Designing a minibinder against a COG4315 family lipoprotein

The surface our binder covers consists of an exposed strand, a short helix beside it and a few neighbouring loops. It belongs to a COG4315 family predicted lipoprotein from Actinopolymorpha cephalotaxi, and our sequence may be just one domain of that protein.

Here is the target: MVRTVEIKGHSRFLADYRGATLYTSTGPVNAKGPLCTGSCTSVWHPVLVHSAGLRDPGGLGVRIGTLDRPGGLHQLAVNGHRAYTFVDDTKPGQLTGDGFITGGLSGQTHTWRAVRVSPRAPARVVFTPK

And here is the 74-residue starting minibinder: MEVIVILPDGKRIEAKADVKIKDGELNVKVYVKFDGKDYEFSFSIEYDESFKGKKIQFNATSKEFPFNVMFELQ

Predicted starting complex, target first:
């Protein structure tokens, strides 16, 4: 389950069940975003899901899917990019990871952005297996 | 300048770094004291003017263990 959270300035963002903001990283066109493993996950925490296939509920203004991780795990993907939460977002609705720049992954720099959703998105979203 | 180093176990350490921008690259050398030992490592990324005032995170590799480094570029 994820939430959508309205933040001052009329933007809505995707968050996990705790209200922690979800981020994807902008990378080269058609990239899946960085695969953060090992010590990297101490900073960018992967958003894990129980199924390799999820029904996209629609109405979010972004596409929902999954990407595999090592160890048979499944990670939430937004517009084809891996979703993460950020270590320094310690309160619901914080956006402290927005605009961060990551180097040392995949040989390229990646810019992190909070996932914006449609202003009409429902406040609570449950993903079901396909 | 001061930077934050995050260890593999999630522990945070304040460290010092030399940060330079030269020839289109952001060059960083980090000096970490941990468990009575001194560690030194460096990394470079292609620099863009839009990086000014932004926060940088880098998953750096040392011979003994990988670090994450976080800092705000002035």
């Amino acid at each position: 389950m994820v939430r959508t959270v309205e933040i001052k300035g009329h933007s809505r963002f995707l968050a996990d069940y705790r209200g922690a903001t979800l981020y994807t990283s902008t990378g080269p066109v058609n990239a899946k975003g960085p695969l953060c493993t090992g010590s990297c996950t101490s900073v960018w925490h992967p958003v894990l899901v129980h199924s390799a296939g999820l029904r996209d509920p629609g109405g979010l203004g972004v596409r929902i899917g999954t990407l595999d991780r090592p160890g048979g795990l499944h990670q939430l993907a937004v517009n084809g990019h891996r979703a993460y939460t950020f270590v320094d977002d310690t309160k619901p609705g914080q956006l402290t990871g927005d605009g961060f720049i990551t180097g040392g992954l995949s040989g390229q720099t990646h810019t992190w952005r909070a996932v914006r959703v449609s202003p009409r998105a429902p406040a609570r979203v449950v993903f079901t297996p396909k | 300048m001061e930077v934050i180093v995050i260890l593999p176990d999630g522990k945070r350490i304040e460290a010092k770094a030399d940060v330079k921008i030269k020839d289109g690259e952001l060059n960083v050398k980090v000096y970490v004291k941990f468990d009575g030992k001194d560690y030194e490592f460096s990394f470079s990324i292609e620099y863009d003017e839009s990086f000014k005032g932004k926060k940088i995170q880098f998953n750096a590799t040392s011979k003994e263990f990988p670090f994450n480094v976080m800092f705000e570029l002035q």

The binder lays its fifth strand along the target strand from G99 to G103, while its first and sixth strands reach the target helix carrying S39, S42 and V43. All structures here are computed, and the effect of each mutation is inferred from a modelled interface, never measured. At each step we mutate the template, meaning the best design so far.

We begin with M70Q, and the predicted result is a large loss in binding relative to the template. M70, on the binder's sixth strand, rests against the target's F86 and F100. With glutamine, no reliable pose emerges, so we cannot describe new contacts. A polar amide is presumably a poor partner for these aromatic rings. Methionine stays.

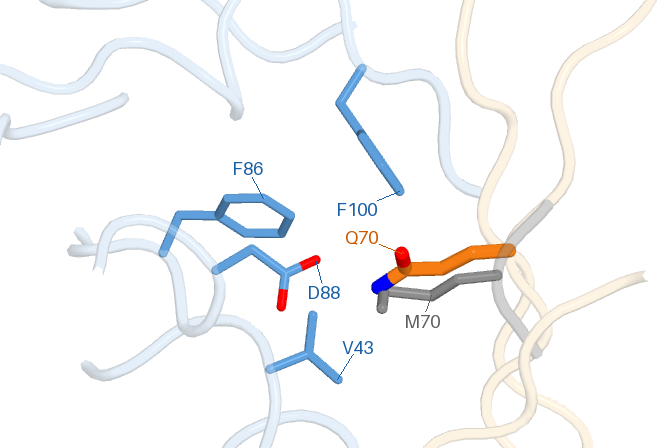
M70Q near target V43, F86, D88 and F100, with the old side chain gray, the new one orange and target residues blue. In every panel, a dashed line is a polar contact in that particular model; the text counts only contacts that most of the models share.

The I45M variant is predicted to bind much more avidly than the template. On the binder's fourth strand, isoleucine touches the target's T109, whereas methionine lies against G103. Glycine leaves the target backbone exposed, and a flexible, unbranched side chain may settle onto it more easily. This becomes our template.

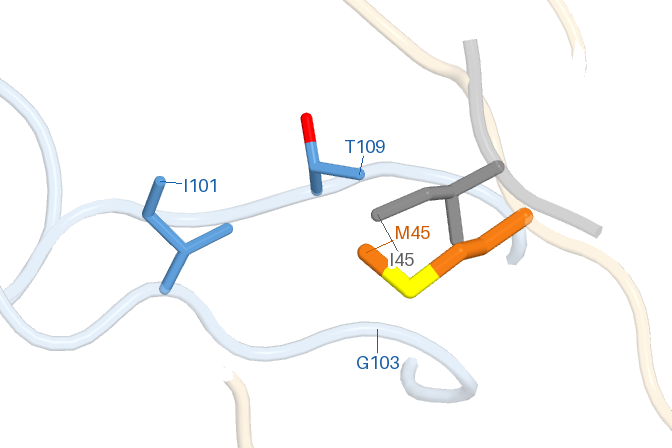
I45M with target I101, G103 and T109.

Q57A seems, in the model, to diminish affinity sharply. From the binder's fifth strand, Q57 contacts the target's V43, F100 and T102 and hydrogen-bonds to W44 and T102. Alanine retains the F100 contact and the backbone bonds to I101 and G103, but loses the rest. Strand pairing alone apparently cannot replace the glutamine's reach and polar tip, so we keep Q57.

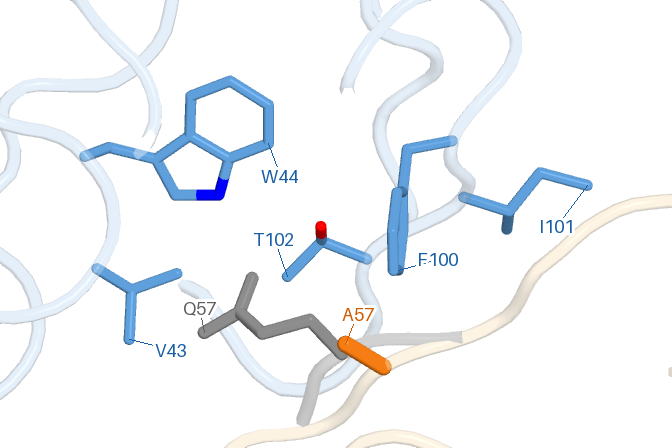
Q57A with target V43, W44, F100, I101 and T102.

With F43N, predicted binding underperforms the template. Neither side chain at this fourth-strand binder position steadily touches the target. Yet the binder's F58 loses the target's G104, and its N59 lets go of G103 and L105. The phenylalanine may support the fifth strand from within the binder, and we retain it.

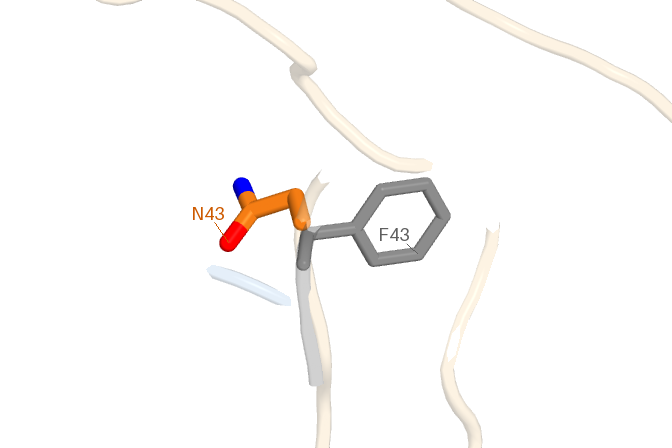
F43N, with no target residue close enough to draw.

Next we examine I6V, and the computed result is a loss in binding. I6, on the binder's first strand, only grazes the target's S42 and V43, while valine makes firmer contact with V43. The contacts do not explain the loss, and isoleucine stays.

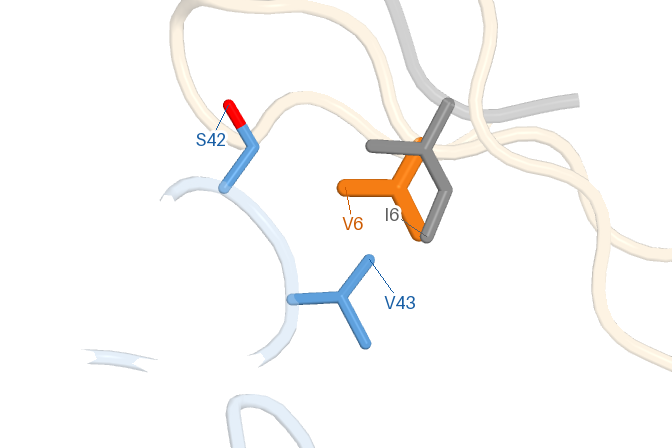
I6V with target S42 and V43.

The P66R variant is predicted to bind less avidly than the template. Both residues touch the target's S39 from the binder's sixth strand. Elsewhere contacts are traded: the binder's F43 replaces F58 against target G103 and G104, and its N68 replaces P8 in bonding to target S42. Proline may help hold the original arrangement, and we keep it.

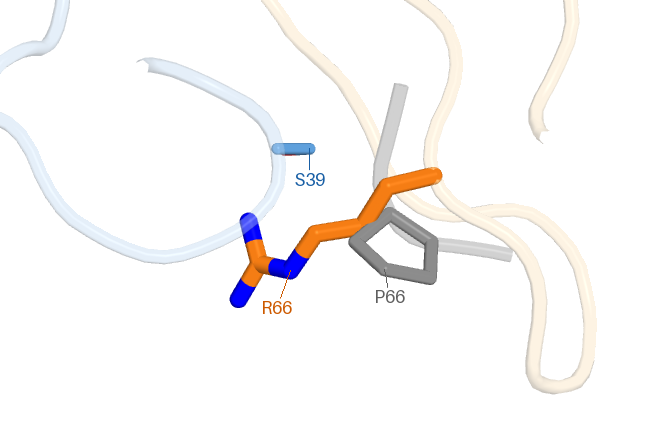
P66R with target S39.

F51L appears to diminish modelled affinity greatly. F51 sits in a binder loop and spans the target's I101 and T109, but leucine only brushes I101. The binder's N59 also loses its backbone bond to target G103. Being hydrophobic is apparently not enough here, and the ring's breadth may matter. The template stands.

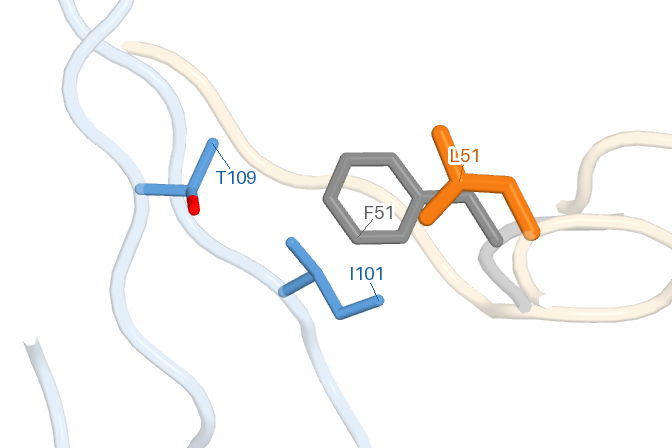
F51L with target I101 and T109.

The K54S variant's predicted binding parallels that of the template. Lysine and serine both touch the target's I101 from the binder's fifth strand, suggesting that neither length nor charge is needed for this contact. With no clear gain, we stay with lysine.

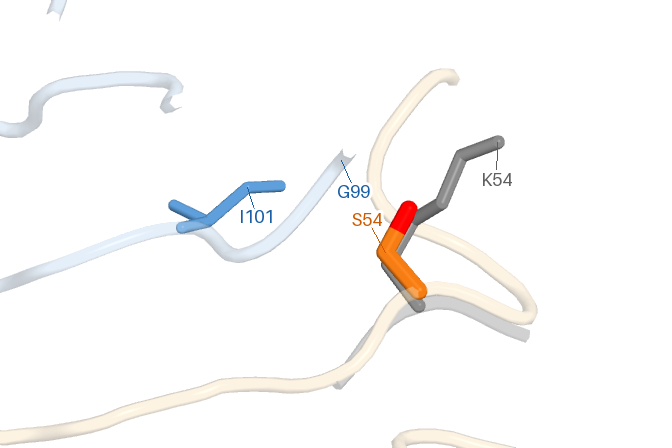
K54S with target G99 and I101.

For E46P, the predicted result is a gain in binding over the template. Glutamate and proline both meet the target's T109 from the binder's fourth strand, and the binder's M70 loses its contact with target F100. No new contact explains the gain, though proline may stiffen the backbone or remove an unhelpful charge. We carry P46 forward.

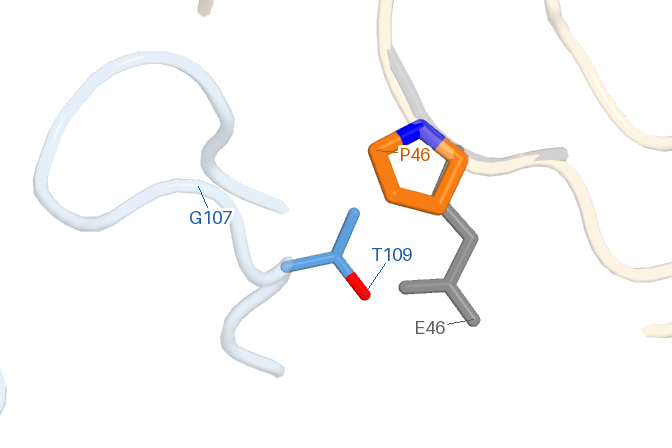
E46P with target G107 and T109.

The F51E variant is predicted to bind less avidly than this template. The binder's ring covers the target's I101 and T109, while glutamate finds no steady partner. The binder's K55 gains hydrogen bonds to the target backbone at T96 and D98, but these apparently do not make up for the lost nonpolar cover. F51 remains.

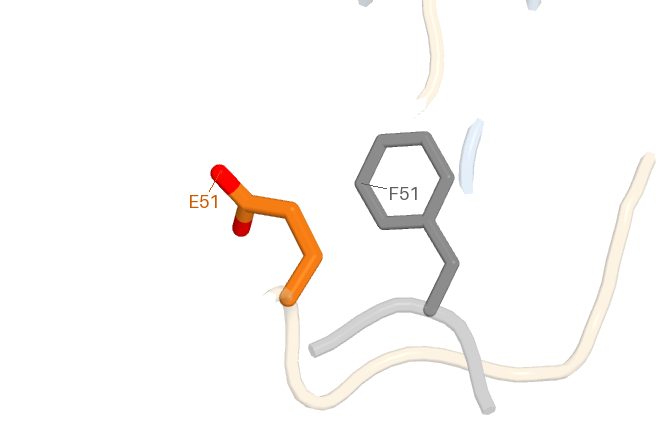
F51E, with the old binder laid onto the new pose and no target residue close enough to draw.

P8A seems to enhance computed affinity. In this binder loop, alanine keeps proline's backbone hydrogen bond to the target's S42 and adds contact with S39. Nearby, the binder's L7 gains a backbone bond to S42, and its I6 settles against V43. Removing the proline ring may let the loop fit the target helix more closely. A8 joins the template.

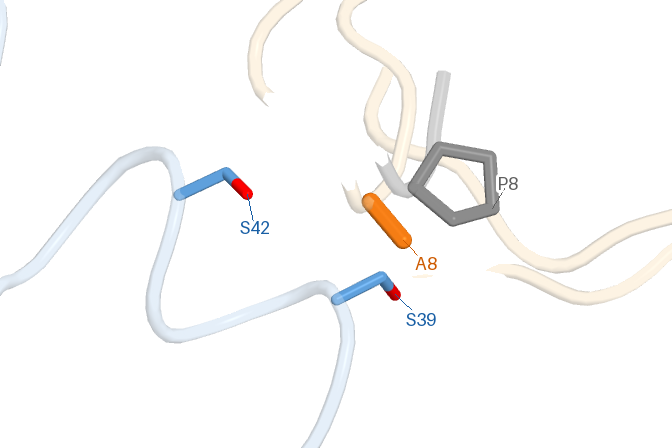
P8A with target S39 and S42.

With K55P, modelled binding underperforms the template. The binder's K55 touches the target's F100 and pairs its backbone with I101. Proline preserves both and adds G99, although the binder's I6 loses target V43. Proline's restricted backbone may suit this paired strand poorly despite the added contact, so lysine stays.

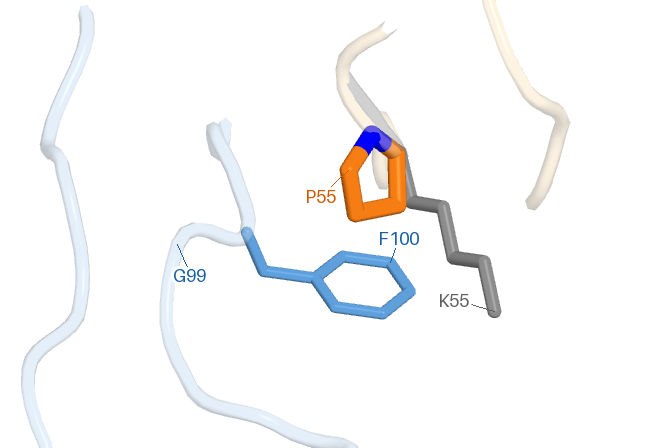
K55P with target G99 and F100.

We now examine F43N on the updated template, and the predicted result is a large loss. Again, neither residue steadily contacts the target. Again, the binder's F58 loses target G104 and its N59 loses the backbone bond to G103, and this time its P46 also leaves T109. The repetition strengthens the case for an indirect, supporting role, and F43 stays.

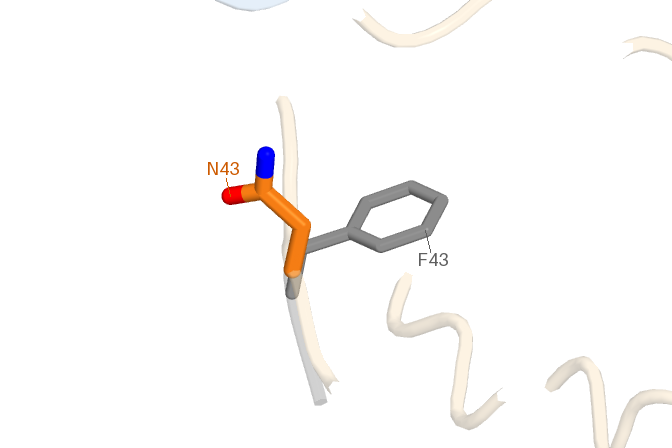
F43N, with no target residue near enough to be shown.

The F67V variant is expected to bind about as well as the template. On the binder's sixth strand, either side chain only skims the target's S39, so the ring probably adds little to the interface. We leave the template unchanged.

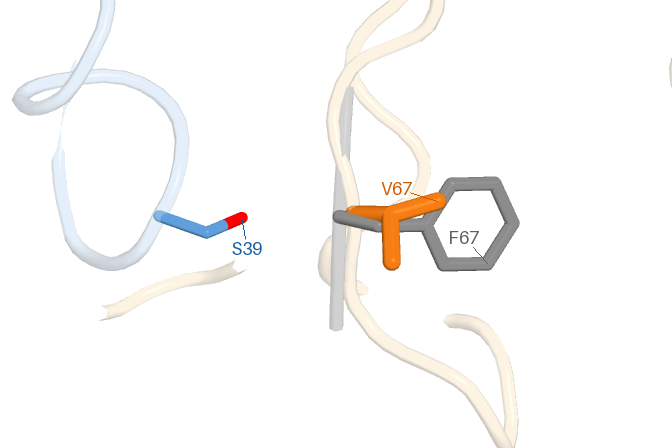
F67V with target S39.

N68T seems to diminish predicted affinity steeply. N68, also on the binder's sixth strand, hydrogen-bonds to the backbone of the target's S39 and leans on V43. Threonine still bonds to S39 but loses V43, while the binder's Q57 and N59 lose their hydrogen bonds to target T102 and S39, respectively. Asparagine's longer reach may organize this polar network, and we keep it.

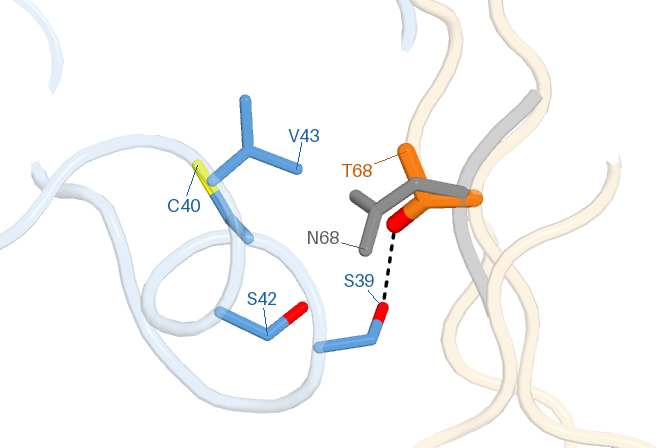
N68T with target S39, C40, S42 and V43.

The N59V variant's computed binding parallels that of the template. On the binder's fifth strand, valine gives up the hydrogen bond to the target's S39 but keeps the contacts with C40 and L105 and the backbone bond to G103. That side-chain hydrogen bond therefore looks dispensable. Without a clear gain, N59 remains.

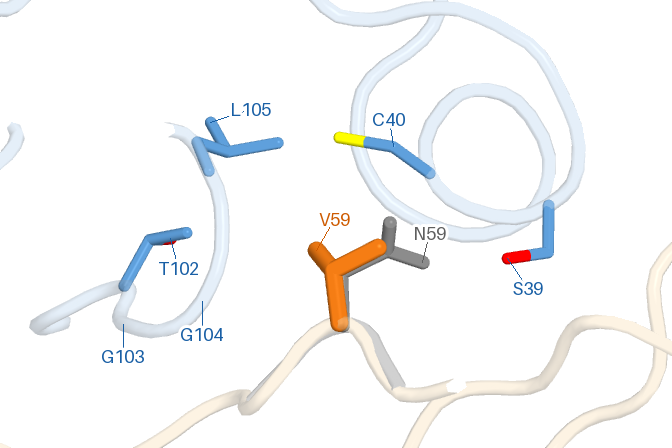
N59V with target S39, C40, T102, G103, G104 and L105.

For F51R, the modelled result is a large loss in binding. Arginine reaches the target's I101 and T109, as phenylalanine does, and even hydrogen-bonds to T109. However, the binder's M45 loses target G103 and its P46 loses T109. Taken with leucine and glutamate, this suggests that the flat, nonpolar ring both covers the target and steadies its neighbours. We keep it.

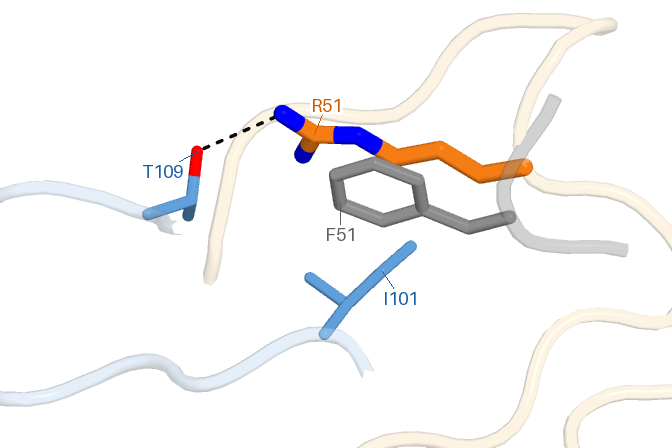
F51R with target I101 and T109.

The F58E variant is expected to bind far less avidly than the template. The binder's F58 lies across the target's G103 and G104, while glutamate touches only G103. Next door, the binder's Q57 loses its hydrogen bonds to target T102 and G103. This flat glycine stretch probably suits a ring better than a charge that prefers water. F58 stays.

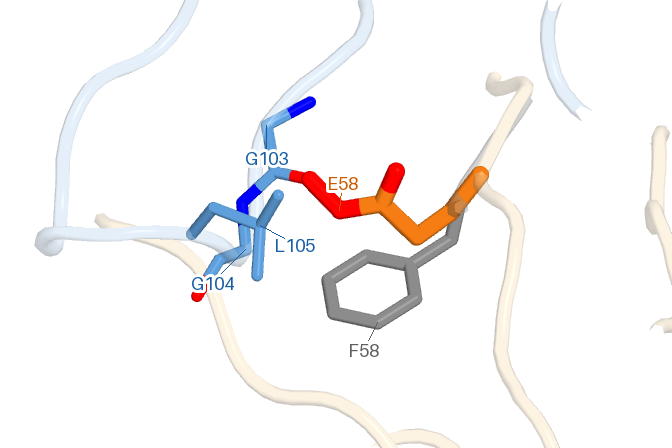
F58E with target G103, G104 and L105.

Q57K appears to diminish predicted affinity severely. Lysine keeps the contact with the target's F100 and the backbone bond to I101, but loses V43, W44, T102 and G103, and the binder shifts its pose. As with alanine, the likely problem is the missing amide, which can both donate and accept hydrogen bonds. Q57 is retained.

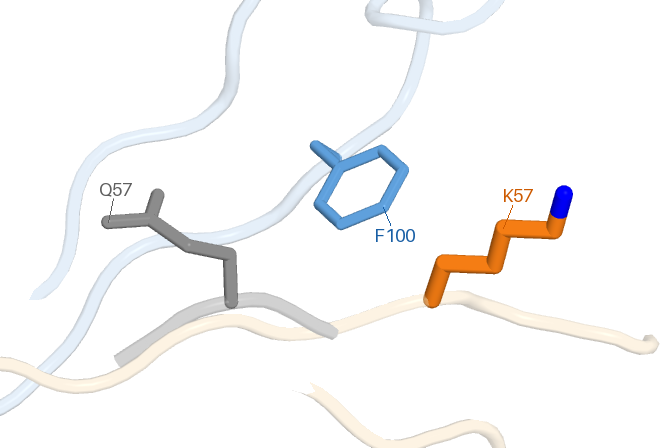
Q57K with target F100, the old binder laid onto the new pose.

Our best design therefore carries I45M, E46P and P8A. Its interface is modelled with confidence, and it is predicted to bind far better than the starting design.

Its sequence is: MEVIVILADGKRIEAKADVKIKDGELNVKVYVKFDGKDYEFSFSMPYDESFKGKKIQFNATSKEFPFNVMFELQ

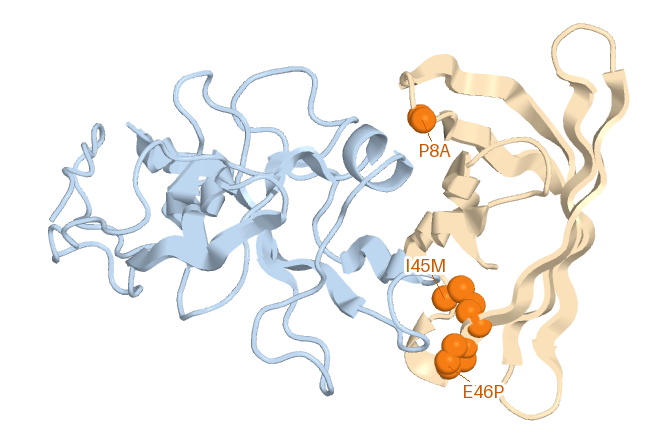
The final complex, with the target pale blue, the binder pale orange and the side chains that differ from the start as orange spheres.

So what does this target want? The predictions favor a binder strand paired with the target's I101 and G103, with glutamine at binder position 57 reaching W44 and T102. Around it they favor nonpolar cover: the binder's F51 over target I101 and T109, F58 over the glycines, M45 against G103, and M70 against F100. At the target helix they favor asparagine at binder position 68, isoleucine at 6 and alanine at 8. The binder's R12 forms a salt bridge with target D88, though its importance is untested.

Binder positions 54, 59 and 67 tolerate the substitutions tried. Proline depends on its setting: it is favored at 46 and 66, and disfavored at 8 and 55. Finally, the predictions argue against charges at 51, 57 or 58, against shrinking 51 or 57, and against polar replacements for M70 or for the binder's F43, which seems to matter without steadily touching the target.